The target was antibiotic biosynthesis monooxygenase from Hyphomicrobiales.

Target sequence: MTEALEIVTFRLKPGKTAGFAAAFAAANEPVSDWLRRQPGFLSRHLAERGNSWIDVVRWQSREDAQAAAEKIMAEIGDYAAFQAIDPESIDMSHALVIASA

Starting antibody Fv (heavy chain H: and light chain L:, each numbered sequentially): VH: EVQLVESGGGLVQPGKSLKLSCEASGFTFSNNGMHWVRQAPGRGLESVAYINDILAIIKYADAVKGRFTVSRDNAKNLLFLQMNILKSEDTAMYYCARTQNGRSYWGQGTMVTVSS VL: DIQMTQSPSSLPASLGDRVTINCQASQDISDLLNWYQQKPGKAPKLLIYYANNLADGVPSRFSGSGSGRDSSFTISSLESEDIGSYYCQQSDELPSTFGPGTKLEIK

This is the structural model for those sequences.
């Protein structure tokens, strides 16, 4: 199977969440717990870059990433981490992994 | 360059159906949400529908709930609006639109006229 | 759905005037508010996002302010090209509802 990266960039809603990195990181622990239980999950790196965020999840296959994406909002869409995101700022892409070190 | 081009408008009788399309180019279509917004002649802007596959969000204005369905085909860069049980109040210019990263892109619109 | 109102509904003004348009939301939307300009026969154009940020290519005579339920949009010195309709739009909850619009006309 070819591993896949799921790469999401986004901004937080200003003024409603205080915008603090530590608070957003803590709000994401339940999301990471949910992801760890999904078939094919390998790793997650959530990073802050200026006034935006980069979330990279590595999956065993693109199909595993797709399966998780199809159910994540129904199962945990009400988690605080998702409510903090400005939906107009989201950019999502996928890439196939051809080499790892 | 980003382009959004609506099509499928026309004259239709009350109670009938019409399907609008919006073709997108110049960006990766699947990366964020899309809006349908309408404007009756001489009137203001009114949100109609929203779809975001990433967040699994589909939302409708109250006036169209149960009659309109928004959908998209990301492989073909197409956004759709299925309009059923059309009423004269649905007469408007229909725009597809995308907002991303503090920028907003709109098509030129397609006119829907509901009249007997 | 969040209800949006605007005042005034029609605004005749002279070239060079300072023009202010107000927008109110039915609930706290923080600074999640946009302003659009629409010229006759054209699609809307984004002017202001997050209440006070100028969109790309928008002249500095345009500005916005506000938070919570109340926001305002200002043109510091009206120019003839500013004729058109102006709409606020909340972006806090979907669907992103618009105000009813303000028609700006040159006297």

All structures and binding effects described here were predicted by computer, and none was measured in a lab.

## Step 1: Phenylalanine in CDR-H2

H:L55->F was worth a look, because it impaired predicted binding. In the starting design, the leucine nestled against target residues M73, P87 and I90. With phenylalanine, the complex could not be modelled reliably. The ring is also hydrophobic, so its greater bulk and flat shape were the likelier problem.

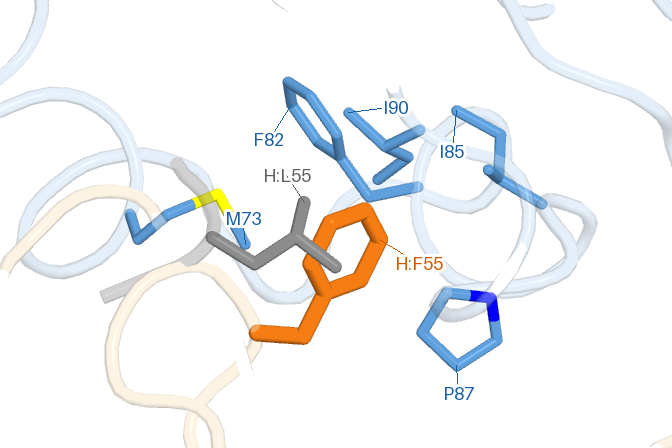
H:L55->F near target M73, P87 and I90, with the old side chain in gray, the new one in orange and target residues in blue. Dashes in these pictures mark polar contacts in a single prediction; the description keeps to bonds found in a majority of the models.

## Step 2: Glutamate in CDR-H2

What H:I54->E produced was weaker predicted binding. The isoleucine had rested on target I90 and M92, while the variant had no dependable placement. A negative charge may have been unwelcome beside these nonpolar residues and the acidic D91 between them.

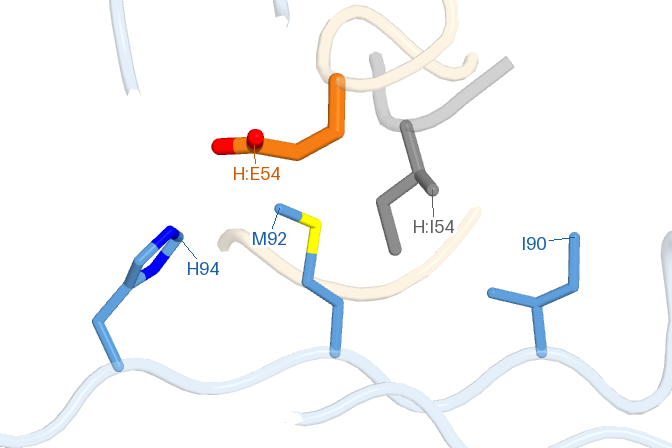
H:I54->E laid onto the earlier pose, with target I90, M92 and H94.

## Step 3: Leucine in CDR-H3

Variant H:T99->L behaved as a compromised binder in the prediction. The threonine had only grazed target E88, and the variant's binding arrangement was uncertain. So faint a contact explains little, though a larger, greasy side chain may have been a poor neighbour for the carboxylate.

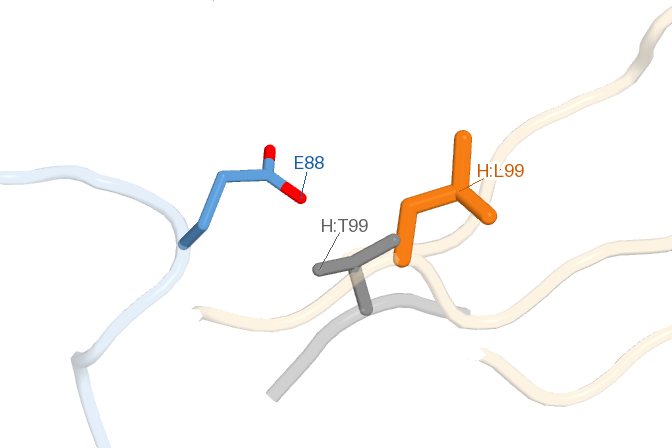
H:T99->L laid onto the earlier pose, beside target E88.

## Step 4: CDR-L1 and CDR-L3 together

Pairing L:L32->V with L:L94->H reduced predicted binding. L:L32 had lain against target K13 and P14, and L:L94 against P87, but the variant gave no trustworthy structure. Leucine suits the nonpolar face of a proline, whereas valine is shorter and histidine more polar. Either edit could have been responsible, and the starting design remained the current lead.

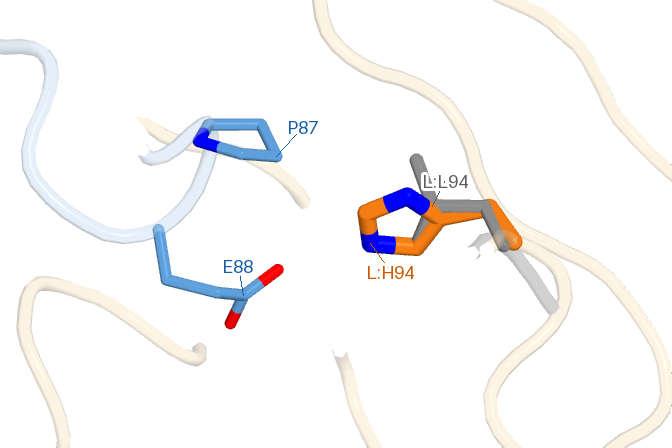
L:L94->H laid onto the earlier pose, with target P87 and E88.

## Step 5: Glycine in CDR-L1

What L:S30->G produced was tighter predicted binding, and it became the current lead. The serine had just brushed target G15 and K16, and the glycine made no lasting contact, so the contacts did not explain the gain. Glycine's backbone freedom might have helped the loop settle.

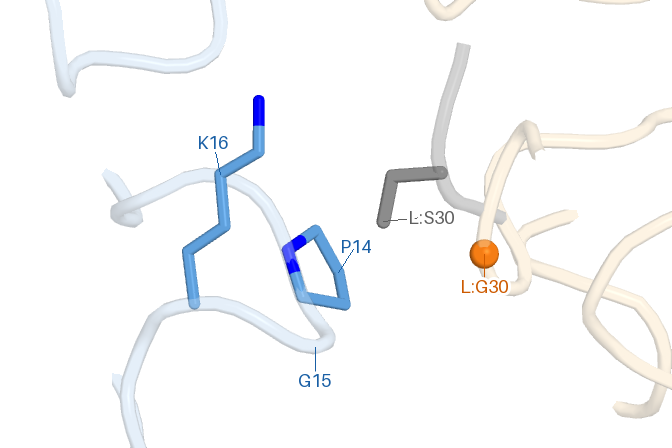
L:S30->G beside target P14, G15 and K16.

## Step 6: CDR-H2 and CDR-H3 together

The variant with H:L55->V and H:Q100->R behaved as a severely compromised binder in the model. H:L55 had covered target M73, P87 and I90, while H:Q100 had hydrogen bonded to the backbone of I90. No reliable complex emerged. Valine may have fallen short of the hydrophobic patch, or arginine may have been too long for the backbone bond, but this step could not separate the two.

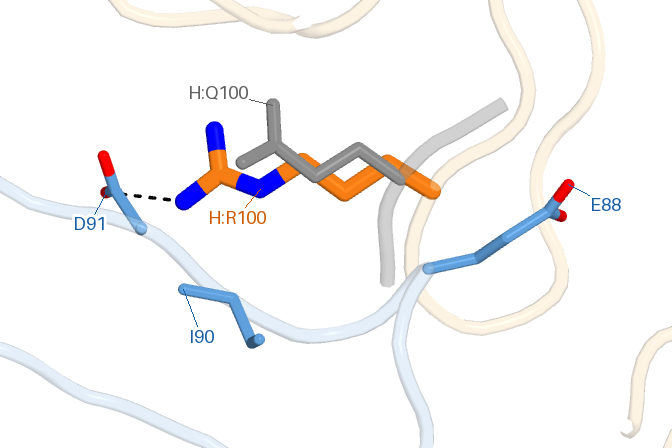
H:Q100->R with target E88, I90 and D91.

## Step 7: Alanine in CDR-H2

H:L55->A was worth a look, because it sharply impaired predicted binding. The variant could not be placed with confidence, and a lone methyl group could hardly replace leucine's reach to target M73, P87 and I90. Together with the phenylalanine result, this suggested a spot that needed filling with a side chain of about leucine's size and shape.

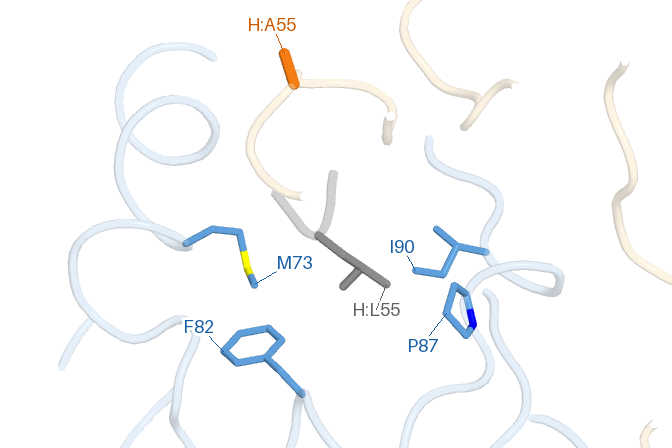
H:L55->A laid onto the earlier pose, with target M73, P87 and I90.

## Step 8: Glycine in CDR-L2

What L:Y50->G produced was much weaker predicted binding. The tyrosine had pressed against target R11, P14 and D86 and hydrogen bonded to D86. Without it, the model found no convincing arrangement. Glycine offers neither a broad ring nor a hydroxyl, so it probably gave up both roles at once.

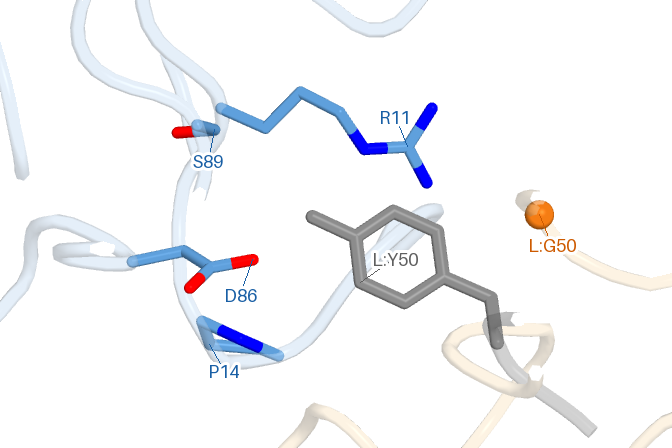
L:Y50->G with target R11, P14, D86 and S89.

## Step 9: CDR-H2 and CDR-L1 together

The variant with H:I54->K and L:D31->Y behaved as a greatly improved binder in the prediction, and both edits joined the current lead. Where the isoleucine had touched target I90 and M92, the lysine lay along M92 and hydrogen bonded to its backbone. Lysine can do both because its long hydrocarbon stem ends in a donor. The tyrosine extended the aspartate's contact with target P14 to G15, plausibly because a flat ring suits a proline-glycine turn.

Elsewhere, H:N31 gained packing on target D91 and a backbone-to-backbone hydrogen bond with M92, and H:N32 bonded to D91. H:L55 let go of P87, and H:A56 of M73. With two edits and these wider shifts, neither edit could be credited alone.

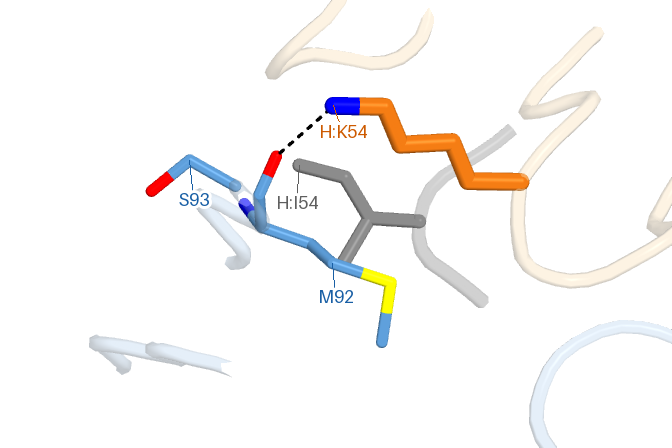
H:I54->K with target M92 and S93, the old binder laid onto the new pose.

## Step 10: Leucine in CDR-H2

H:N52->L was worth a look, because it improved predicted binding, and it was carried forward. The asparagine had made no consistent contact, whereas the leucine sat against target I90. Giving that hydrophobic residue a matching partner probably helped. H:H35 also gained packing on target E88 and H:Q100 on S89, while H:L55 traded M73 for A69.

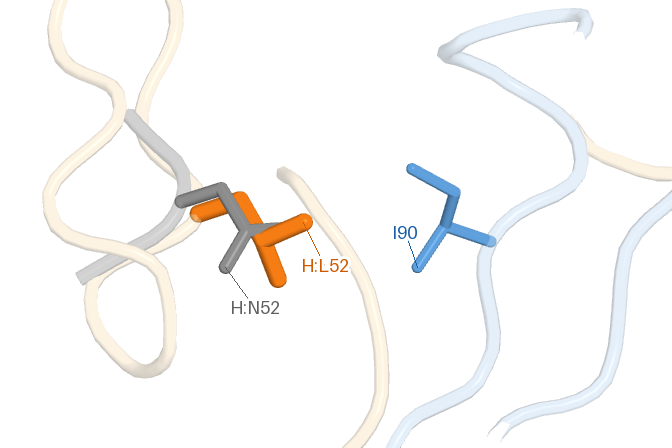
H:N52->L beside target I90.

## Step 11: CDR-H1 and CDR-H2 together

What H:N31->L and H:K54->G produced together was far weaker predicted binding. The leucine touched target M92 and S93 but lacked the asparagine's hydrogen bonds to D91 and the M92 backbone. The glycine barely reached A69 and M92, losing the lysine's backbone bond. H:N32 also lost its bond to D91, H:Q100 its bond to the S89 backbone, and H:L55 its contact with A69. The pair appeared to dismantle the polar network along this target strand.

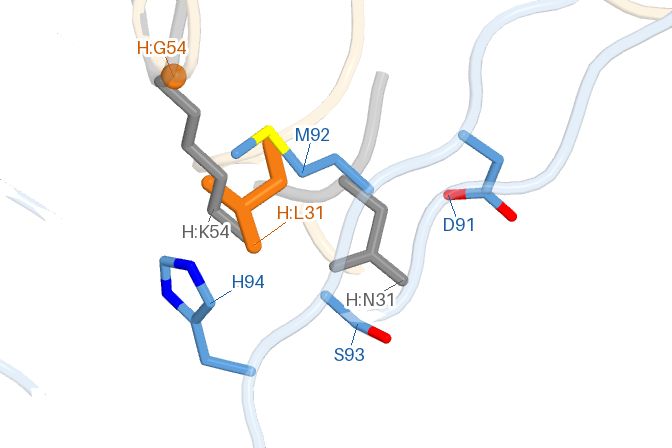
H:N31->L and H:K54->G with target D91, M92, S93 and H94.

## Step 12: Leucine in CDR-L3

Variant L:D92->L behaved as a badly compromised binder in the model. The aspartate had formed salt bridges with target K13 and K16, packed against K16, and hydrogen bonded to K13 through its own backbone. The leucine merely skimmed K13. L:D28 lost its backbone bond to K16 too, and packing by H:H35 on E88 and H:Q100 on S89 disappeared. Similar size evidently could not stand in for a negative charge facing the lysines.

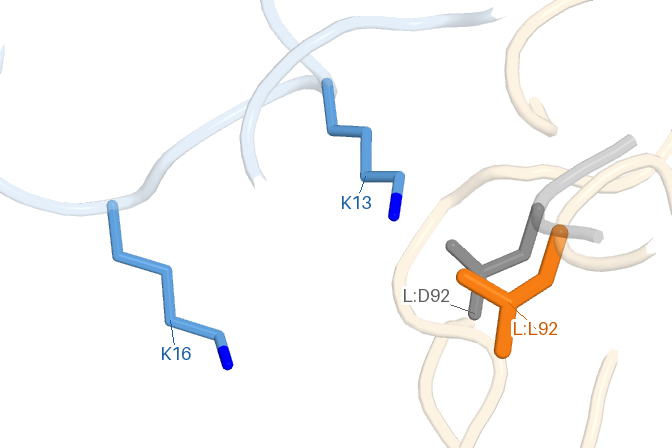
L:D92->L with target K13 and K16.

## Step 13: Methionine in CDR-H2

H:A56->M was worth a look, because it left predicted binding about the same. Alanine and methionine both leaned on target E70. The longer side chain apparently had room but found no new partner, and the current lead kept its alanine.

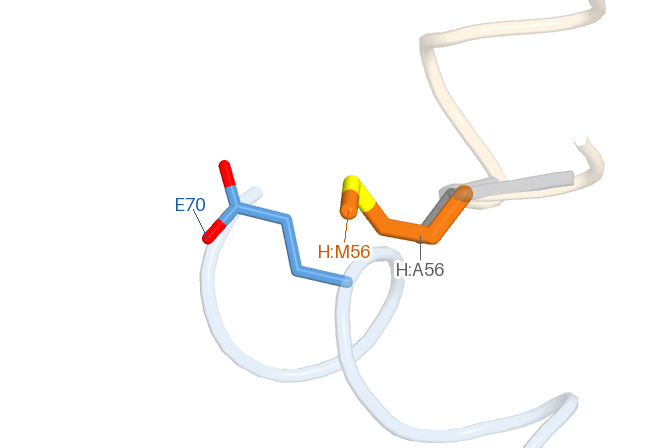
H:A56->M beside target E70.

## Step 14: CDR-H2 and CDR-L3 together

What H:K54->I and L:D92->Y produced was much weaker predicted binding. The restored isoleucine touched target M92 and H94 but lacked the lysine's backbone bond. The tyrosine lay against K13 and kept the backbone hydrogen bond to it, yet the salt bridges were gone. L:S91 gained contact with target E88, while H:N31 and H:N32 lost their hold on D91. Losing the charge at L:92 plausibly hurt again, although the isoleucine may have contributed.

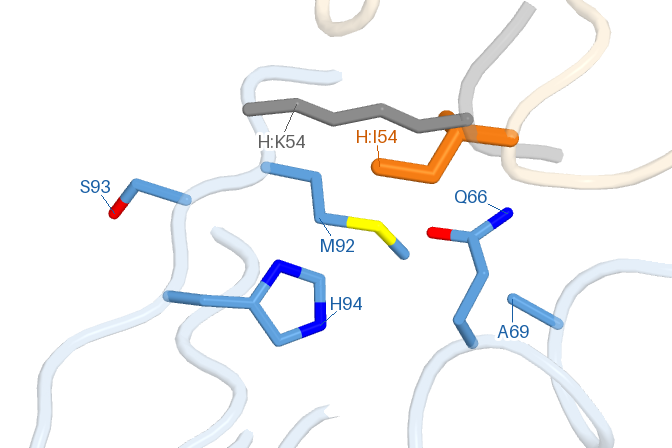
H:K54->I with target A69, M92, S93 and H94.

## Step 15: CDR-H1 and CDR-H2 together

The variant with H:N31->Q and H:L52->V behaved as a far poorer binder in the prediction. The glutamine touched target S93 in place of the asparagine's bonds to D91 and M92, and the valine lost the leucine's contact with I90. The bonds from H:N32 to D91 and H:K54 to M92 went too, as did H:L55's contact with A69. Both edits preserved chemistry but altered length, suggesting that reach mattered at one or both positions.

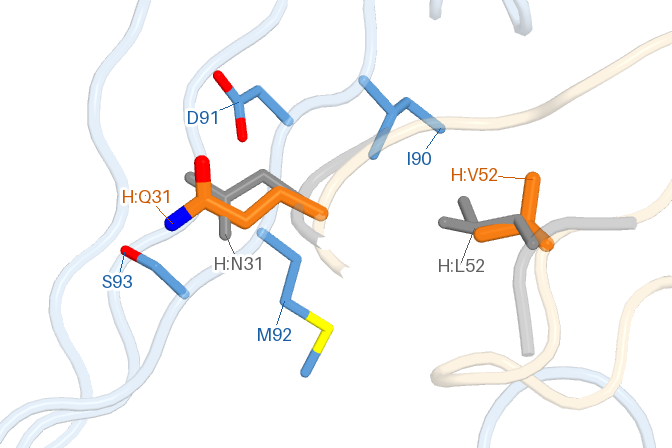
H:N31->Q and H:L52->V with target I90, D91, M92 and S93.

## The resulting design

The best design came from step 10 and carried L:S30->G, H:I54->K, L:D31->Y and H:N52->L. It was predicted to bind far better than the start, with a confidently modelled interface.

Its sequence: VH: EVQLVESGGGLVQPGKSLKLSCEASGFTFSNNGMHWVRQAPGRGLESVAYILDKLAIIKYADAVKGRFTVSRDNAKNLLFLQMNILKSEDTAMYYCARTQNGRSYWGQGTMVTVSS VL: DIQMTQSPSSLPASLGDRVTINCQASQDIGYLLNWYQQKPGKAPKLLIYYANNLADGVPSRFSGSGSGRDSSFTISSLESEDIGSYYCQQSDELPSTFGPGTKLEIK

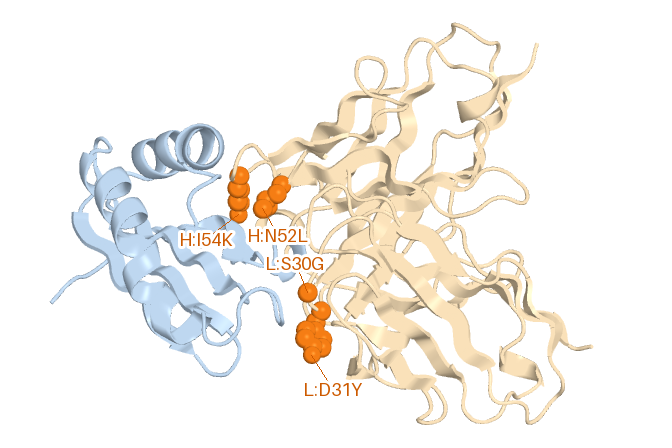
The whole final complex, with the target pale blue, the binder pale orange and side chains that differ from the start as orange spheres.

## What this target wants

On the light chain, the predictions favored an acidic side chain at L:92 facing target K13 and K16, and a tyrosine at L:50 to cover R11 and P14 and bond to D86. These had the clearest support, since single edits at each were very costly. Glycine was preferred to serine at L:30. The best design also placed L:Y31 and L:L32 against target P14 and L:L94 against P87, though these were only tested in pairs.

On the heavy chain, the predictions favored leucines at H:52 and H:55 around target I90. They also favored hydrogen bonding along the target's E88 to M92 stretch, with H:N31 and H:N32 at D91, H:K54 at the M92 backbone, H:Q100 at the S89 and I90 backbone, and H:H35 at E88. The individual shares of these polar residues remained unresolved. H:56 accepted either alanine or methionine.

The changes to avoid, by these predictions, were neutralizing L:D92, removing the L:Y50 side chain, resizing H:L55, putting an acid at H:54 or a leucine at H:99, and disrupting the hydrogen bonds around target D91 and M92.